# Shaping a minibinder for a Pseudomonas FadR/GntR regulator

How can a small protein cover a surface where greasy side chains lie among charges and exposed backbone? This mostly helical site on a FadR/GntR family transcriptional regulator from Pseudomonas poses that problem: burying hydrocarbon is favorable, but polar groups that lose their water need new partners. All structures and binding outcomes here are computed by a prediction model rather than measured.

The target, possibly one domain of the regulator: RLSLEVEAAGIAAQRATPEQLLAMREALDTAIAFDATDDESARVDFEFHLHIAQCTGNSFFIDAMAHVGNALIAVVQQAGPTVTTENRALVVREREQIYAALARHDAQAARASMRLHLINMLQRVRGVVELTAQ

The starting binder, 74 residues long: SSESREKAQEAAVKSLEDLLKFGEENGDKDDLKDLIEEIKEIAEILKDSSFPKVRKKVEKLIKELEKQEAKLSS

Structure prediction before any mutation:
């Protein structure tokens, strides 16, 4: 259970300033527009989550979430082109739901939508891990 | 490619190892307990990797997590 990320979303819903929400919106738009490459895709995909962590003002949350995010996103990006394209569409929708909760300052909705997103990310990681070594 | 998947999974294990070290150096007891739980959740997925190098690294990480968990209980 990824409780640090869920709690960070709850805190961000309560604390995010208009400037921080704009930064989150820009990160989402960049991730949507960016053609993924192996070198850049994990960093671009994680920027939204990093802005959420930064709203906590807690360096422990920020650094912990960076390590977790790097681990999860790097694996998911190796799912192959068809699955990667499908995952991107789902991730976009999931992150839009998180953003919408943050923008209306709804801590419970932010926690719930982050939790679902992270459960789905773990399922995507499992999918890649179970591919054969052939 | 299979090589790219193996490298990504090795990098994921490395990130989890770094997170454990970060928690040991920077977190209090409760923070470290929470991190160990999160790392274990991801490590259990990587334990099923089809790549032997990844499985070996994950098994080592799980042993270290159990060691740190035991220290927190004493």
């Amino acid at each position: 259970r990824l409780s640090l990320e869920v709690e960070a979303a709850g805190i961000a819903a309560q604390r995010a300033t208009p400037e921080q929400l704009l930064a989150m919106r820009e990160a989402l738009d960049t991730a949507i527009a960016f053609d993924a490459t192996d070198d850049e895709s994990a960093r671009v995909d994680f920027e939204f989550h990093l802005h959420i962590a930064q709203c906590t003002g807690n360096s422990f949350f920020i650094d912990a979430m960076a390590h977790v995010g790097n681990a999860l996103i790097a694996v998911v990006q190796q799912a192959g082109p068809t699955v990667t394209t499908e995952n991107r569409a789902l991730v976009v929708r999931e992150r839009e739901q998180i953003y919408a909760a943050l923008a209306r300052h709804d801590a419970q909705a932010a926690r719930a939508s982050m939790r679902l997103h992270l459960i789905n990310m773990l399922q995507r990681v499992r999918g890649v891990v179970e591919l054969t070594a052939q | 490619s299979s090589e790219s998947r193996e490298k990504a999974q090795e990098a994921a294990v490395k990130s989890l190892e770094d997170l454990l070290k970060f928690g040991e150096e920077n977190g209090d007891k409760d923070d470290l307990k929470d991190l160990i739980e999160e790392i274990k959740e991801i490590a259990e997925i990587l334990k099923d990797s089809s790549f032997p190098k990844v499985r070996k690294k994950v098994e080592k990480l799980i042993k270290e997590l159990e060691k740190q968990e035991a220290k927190l209980s004493s």

The binder's first helix runs from target Gln78 toward Phe60. Its second passes target Leu2 and Leu122 and leads into a loop beside target Thr132. Each candidate is built on and compared with the baseline, the best design so far, and its changes carry forward only if it comes out ahead. All changes are in the binder.

## Ala8→Tyr and Asn26→Glu

What do Ala8→Tyr and Asn26→Glu do for the first helix? The candidate comes out far behind in the prediction. Binder Ala8 rests against target Gln78, whereas tyrosine meets Ala74 instead. Position 26 only grazes target Phe60 either way. The distant salt bridge from binder Asp48 to target Arg126 disappears, suggesting that the whole binder shifts.

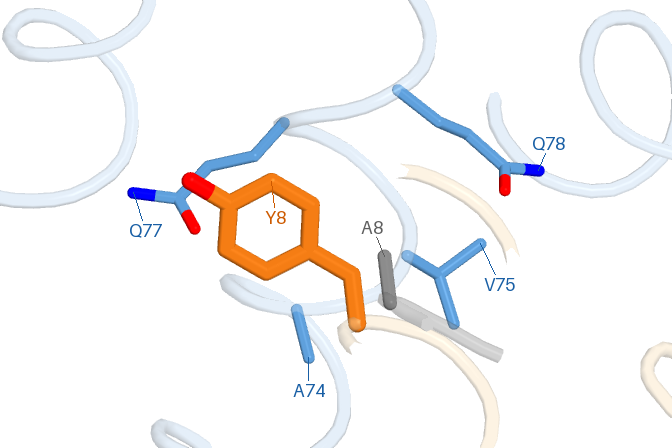
Ala8→Tyr, with the old side chain gray, the new one orange, and target Ala74, Val75, Gln77 and Gln78 blue. In every panel, a dashed line is a polar contact in that particular model; a bond that most other predictions lack is treated as absent in the text.

## Glu38→Ala and Phe51→Leu

How does the binder fare with Glu38→Ala and Phe51→Leu? It comes out behind in the prediction. On the second helix, Glu38 lies against target Leu2 and Leu4 and hydrogen-bonds to the backbone of Ser3 and Leu4. Alanine gives this up, which may outweigh any relief from repulsion by target Glu5. In the loop, leucine also loses the phenylalanine's contact with target Ala133.

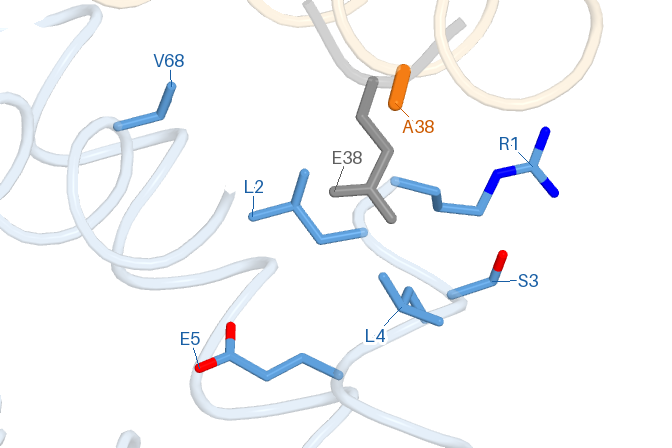
Glu38→Ala beside target Leu2, Ser3, Leu4 and Glu5.

## Gln9→Met and Ser15→Asp

Where do Gln9→Met and Ser15→Asp leave the design? It comes out ahead in the prediction, and both changes enter the baseline. On the first helix, Gln9 touches target Val75 and Val129, while methionine reaches Val128, Val129 and Thr132. A flexible nonpolar chain plausibly suits this patch better than an amide. Binder Asp15 also settles against target Ala71, so neither change can claim sole credit.

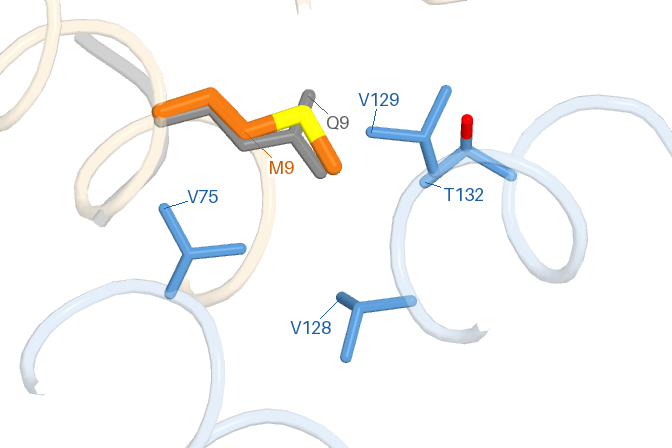
Gln9→Met among target Val75, Val128, Val129 and Thr132.

## Ser4→Tyr and Leu46→Val

What follows from Ser4→Tyr with Leu46→Val? The prediction puts this candidate far behind. Tyrosine loses the hydrogen bond from binder Ser4 to target Gln78 and finds no lasting partner. On the second helix, Leu46 brushes target Val75, Val125 and Val129, but the shorter valine reaches only Val75, perhaps leaving the interface underfilled.

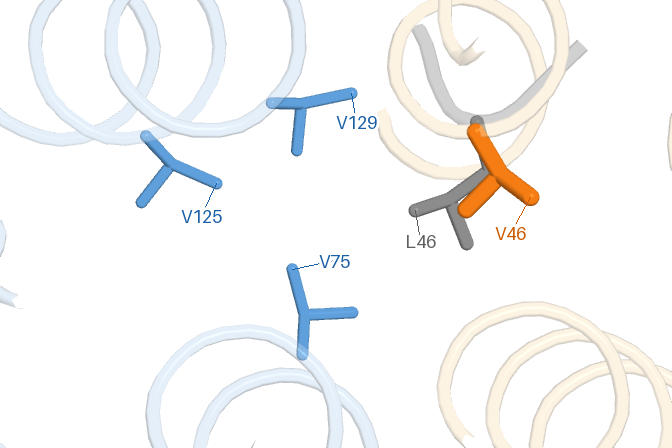
Leu46→Val facing target Val75, Val125 and Val129.

## Ala8→Met and Glu41→Asn

How do Ala8→Met and Glu41→Asn compare with the baseline? They come out far behind in the prediction. Methionine spreads over target Ala74, Gln77 and Gln78, but binder Ser4 and Arg5 lose their hydrogen bonds to Gln78. On the second helix, asparagine seems too short to keep Glu41's bonds to the backbone of target Arg1 and Leu2.

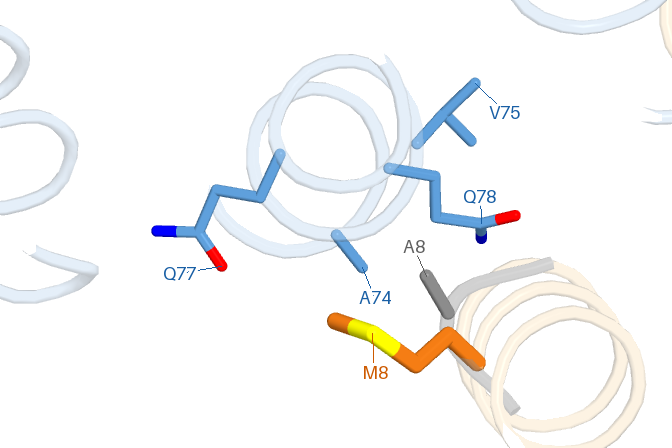
Ala8→Met near target Ala74, Gln77 and Gln78.

## Leu35→Met and Leu46→Ile

What happens when the second helix takes Leu35→Met and Leu46→Ile? In the prediction, the pair comes out far behind. Methionine makes firmer contact with target Phe60, as isoleucine does with Val75. However, binder Glu38 and Ser50 lose hydrogen bonds to the backbone of target Leu4 and Thr132, respectively. Closer local packing may come at the expense of alignment elsewhere.

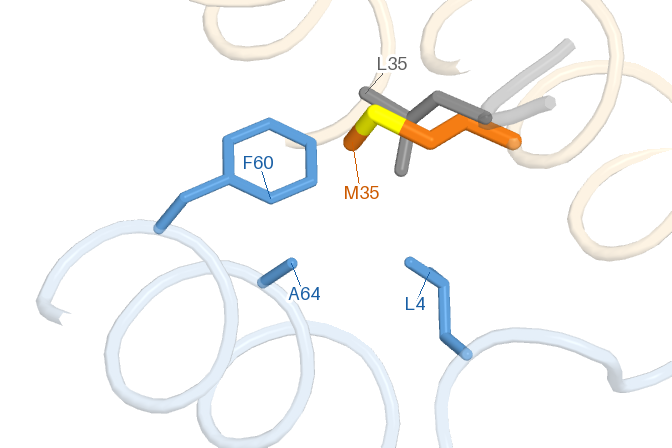
Leu35→Met beside target Leu4, Phe60 and Ala64.

## Ala8→Tyr and Asp48→Phe

What comes of the aromatic pair Ala8→Tyr and Asp48→Phe? This candidate lands far behind in the prediction. Phenylalanine cannot replace the salt bridge from binder Asp48 to target Arg126, and only skims target Val129 and Ala133. Tyrosine contacts target Ala74 and Gln78, while the hydrogen bonds from binder Ser4 and Arg5 vanish, as they do in the Met8 candidate.

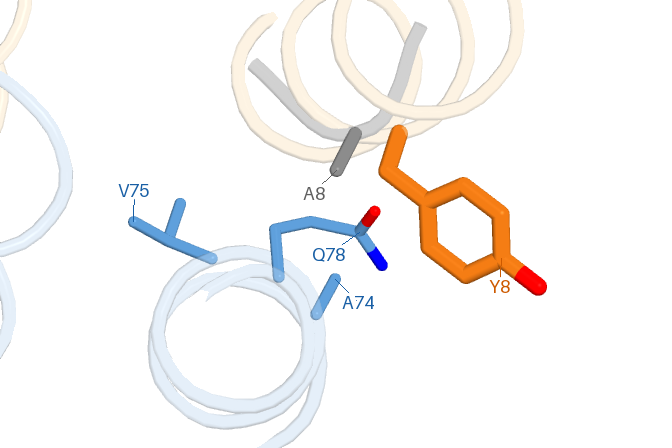
Ala8→Tyr alongside target Ala74, Val75 and Gln78.

## Ala12→Phe and Phe51→Tyr

How does the design respond to Ala12→Phe and Phe51→Tyr? It comes out far behind in the prediction. Loop position 51 keeps its contact with target Thr132. On the first helix, Ala12 touches target Ala71, and phenylalanine extends to Leu72 and Val75 too. The ring may displace its neighbors, since binder Leu16 leaves target Ala71 and binder Ile42 leaves target Leu72.

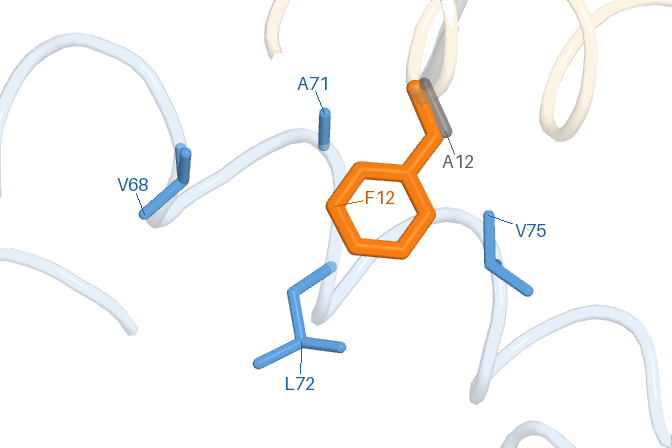
Ala12→Phe opposite target Ala71, Leu72 and Val75.

## Ala8→Val and Ile42→Met

Where does a candidate with Ala8→Val and Ile42→Met stand? The prediction places it far behind. In the baseline, binder Ala8 meets target Gln78, and binder Ile42 lies against target Leu2 and Leu72. The altered binder cannot be placed reliably, so no new contacts are available to explain the result.

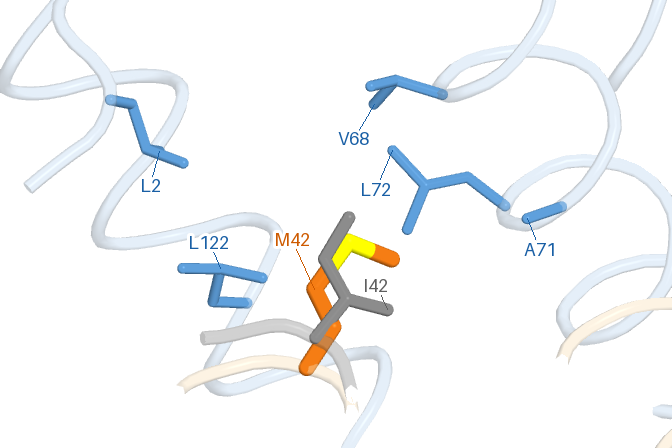
Ile42→Met near target Leu2, Val68, Leu72 and Leu122.

## Leu16→Met and Leu46→Met

Can methionine stand in for leucine, as in Leu16→Met and Leu46→Met? Together they come out far behind in the prediction. Position 16 on the first helix lets go of target Ala71, and position 46 retains only a glancing contact with target Val129. Binder Arg5 and Glu38 also lose hydrogen bonds to the target backbone. Leucine's branched shape may support the helices better.

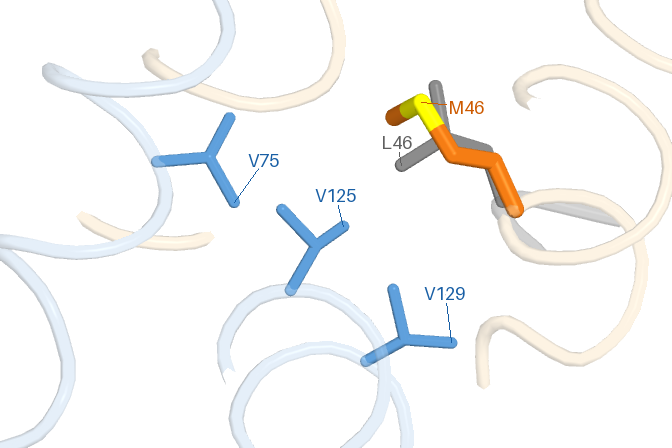
Leu46→Met facing target Val75, Val125 and Val129.

## Ala8→Gly and Glu38→Asp

What is the effect of shortening side chains through Ala8→Gly and Glu38→Asp? The candidate comes out about level in the prediction, and the baseline stays. Glycine only brushes target Gln78. Aspartate still touches target Leu2 and hydrogen-bonds to the backbone at Ser3 instead of Leu4. A shorter acid appears able to do similar work here, even near target Glu5.

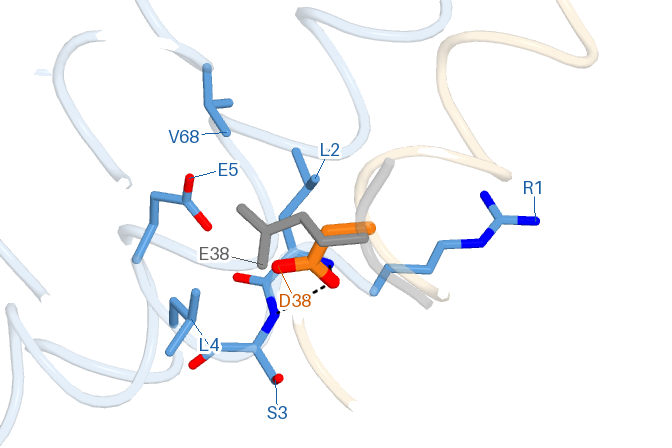
Glu38→Asp beside target Leu2, Ser3, Leu4 and Glu5.

## Ala8→Phe and Met9→Ile

How do the adjacent changes Ala8→Phe and Met9→Ile fare? They fall far behind in the prediction. The original residues contact target Gln78 and the patch around Val129, respectively, but their replacements yield no trustworthy arrangement of the complex. Crowding by the ring or the branched isoleucine is possible, though contacts cannot confirm it.

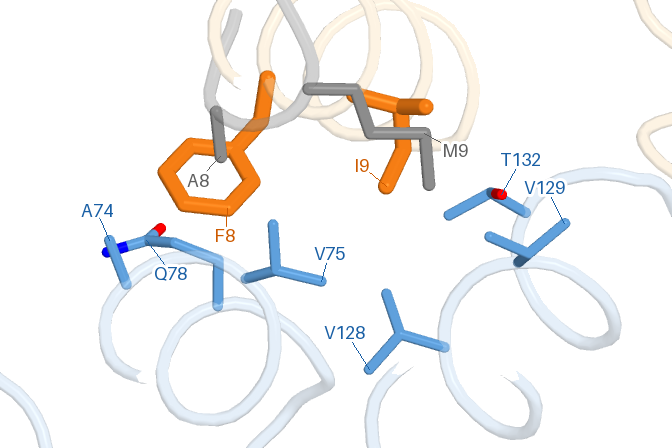
Met9→Ile and Ala8→Phe near target Gln78, Val128, Val129 and Thr132.

## Leu35→Phe and Glu38→Leu

What does a greasier second helix, with Leu35→Phe and Glu38→Leu, bring? In the prediction it comes out far behind. Phenylalanine turns light touches on target Leu4, Phe60 and Ala64 into steady packing. Leucine at 38 keeps target Val68 but loses Leu2 and Leu4, and its side chain cannot hydrogen-bond. The added packing may not repay the loss of that polar anchor.

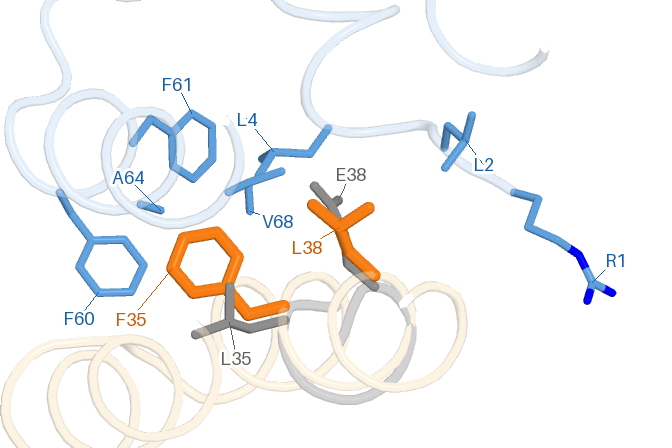
Glu38→Leu and Leu35→Phe among target Leu2, Leu4, Phe60, Ala64 and Val68.

## Ala8→Gly and Ile42→Leu

What if Ala8→Gly is paired with Ile42→Leu? The candidate comes out far behind in the prediction, and its position on the target is uncertain. Since Gly8 is tolerated alongside Asp38, suspicion falls on position 42, where isoleucine's shape may matter against target Leu2 and Leu72. Neither change is tested alone, however.

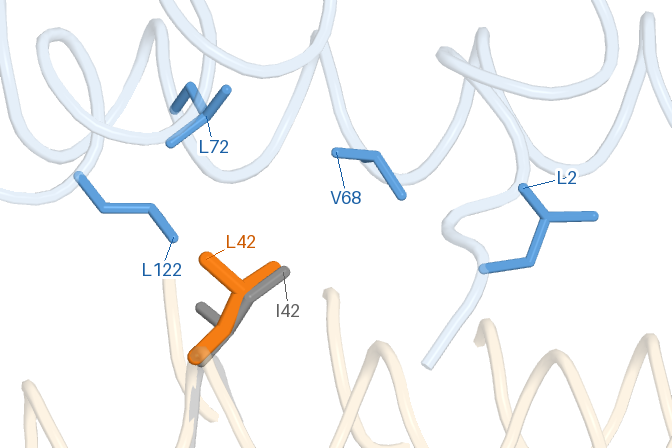
Ile42→Leu near target Leu2, Val68, Leu72 and Leu122.

## Phe22→Val and Asp34→Ala

Where do Phe22→Val and Asp34→Ala take the binder? It comes out ahead in the prediction and becomes the baseline. Valine keeps the ring's contacts with target Phe60 and Asp63, while position 34 on the second helix has no regular partner before or after. Target His67 gains a hydrogen bond from binder Asp15 and contact with binder Asp18, and binder Met9 reaches target Val75. Less bulk may let the first helix settle, and alanine may stabilize the second.

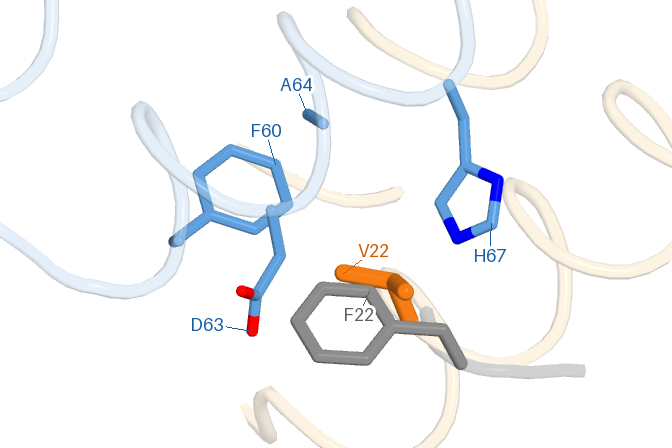
Phe22→Val beside target Phe60, Asp63, Ala64 and His67.

## Arg5→Trp and Asp31→Met

How do Arg5→Trp and Asp31→Met measure up? The pair comes out behind in the prediction. Tryptophan covers target Gln78, Val128 and Thr132 but drops arginine's hydrogen bond to the Gln78 backbone. Methionine keeps target Phe60 and adds Phe61. Binder Ser50 also loses its hydrogen bonds to target Thr132, so polar losses may outweigh the extra nonpolar contact.

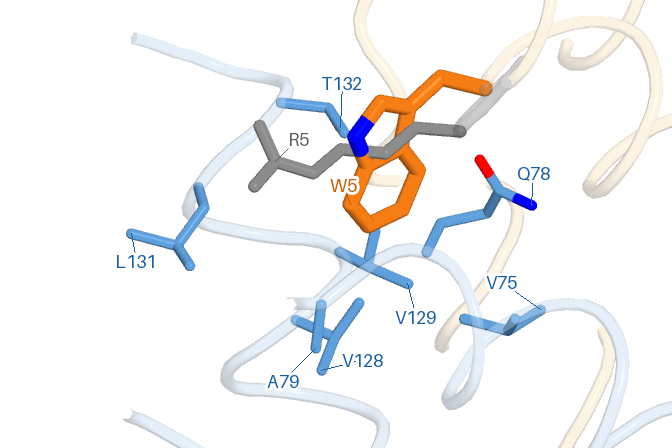
Arg5→Trp among target Gln78, Val128, Leu131 and Thr132.

## Glu44→Arg and Ile45→Ala

What results from Glu44→Arg and Ile45→Ala on the second helix? The prediction leaves this candidate far behind. Isoleucine lies across target Leu122, Val125 and Arg126, whereas alanine merely grazes Val125 and Val129, probably leaving a gap. Position 44 stays at the fringe of target Arg126, but now carries a like charge that could add repulsion.

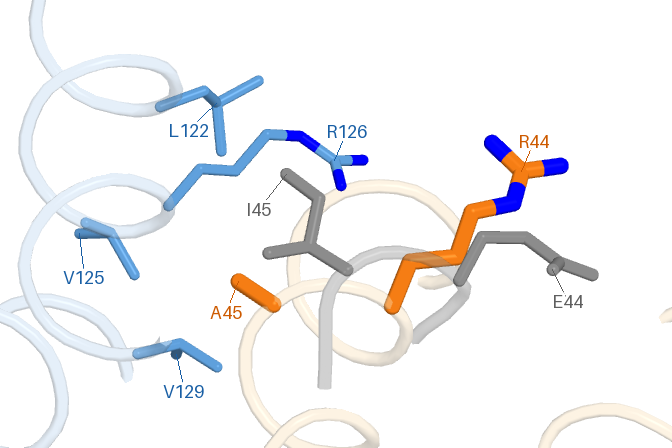
Ile45→Ala and Glu44→Arg opposite target Leu122, Val125, Arg126 and Val129.

## Glu41→Leu and Glu44→Leu

How does exchanging acids for hydrocarbon, through Glu41→Leu and Glu44→Leu, turn out? The candidate comes out far behind in the prediction. In the baseline, binder Glu41 contacts target Arg1 and Leu122, and binder Glu44 sits near target Arg126. Removing negative charge beside these arginines may be costly, but the new complex is too uncertain to show why it suffers.

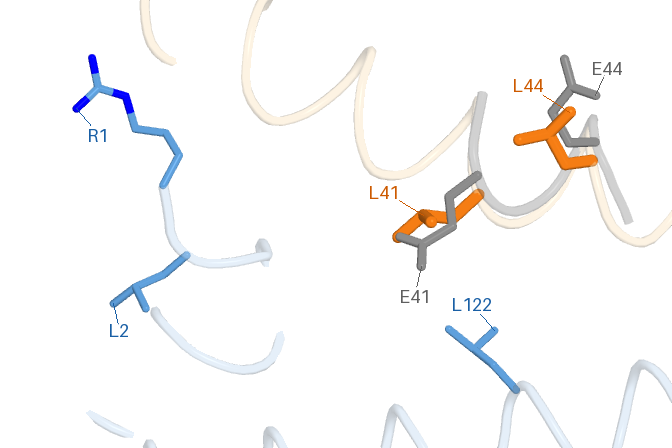
Glu41→Leu and Glu44→Leu near target Arg1, Leu2 and Leu122.

## What this target wants from a binder

The best design carries Gln9→Met, Ser15→Asp, Phe22→Val and Asp34→Ala. It comes out ahead of the start in the prediction, with a confidently modelled interface.

Its sequence: SSESREKAMEAAVKDLEDLLKVGEENGDKDDLKALIEEIKEIAEILKDSSFPKVRKKVEKLIKELEKQEAKLSS

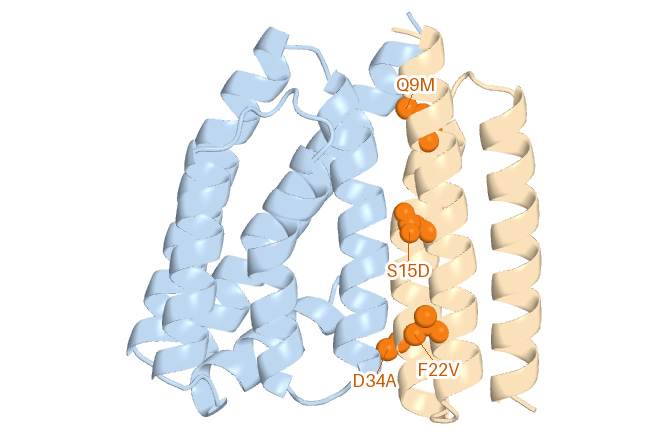
The final complex, with the target pale blue, the binder pale orange and side chains that differ from the start as orange spheres.

Because the changes come in pairs, preferences at single positions are inferences. On the binder's first helix, the predictions favor hydrogen-bonding side chains at 4 and 5 for target Gln78, small residues at 8 and 12, and methionine at 9 for the target's valine patch. They also favor aspartate at 15 and leucine at 19 beside target His67, and a compact valine at 22 against target Phe60.

On the second helix, they favor acids at 38 and 41 near the start of the target chain, isoleucines at 42 and 45 against target Leu72 and Leu122, and leucines at 35 and 46. Binder Asp48 pairs with target Arg126, and Ser50 in the binder's loop hydrogen-bonds to target Thr132.

The predictions argue against adding bulk at 8 or 12, reshaping the second helix's leucines and isoleucines, or giving up hydrogen bonds and salt bridges simply to cover more surface.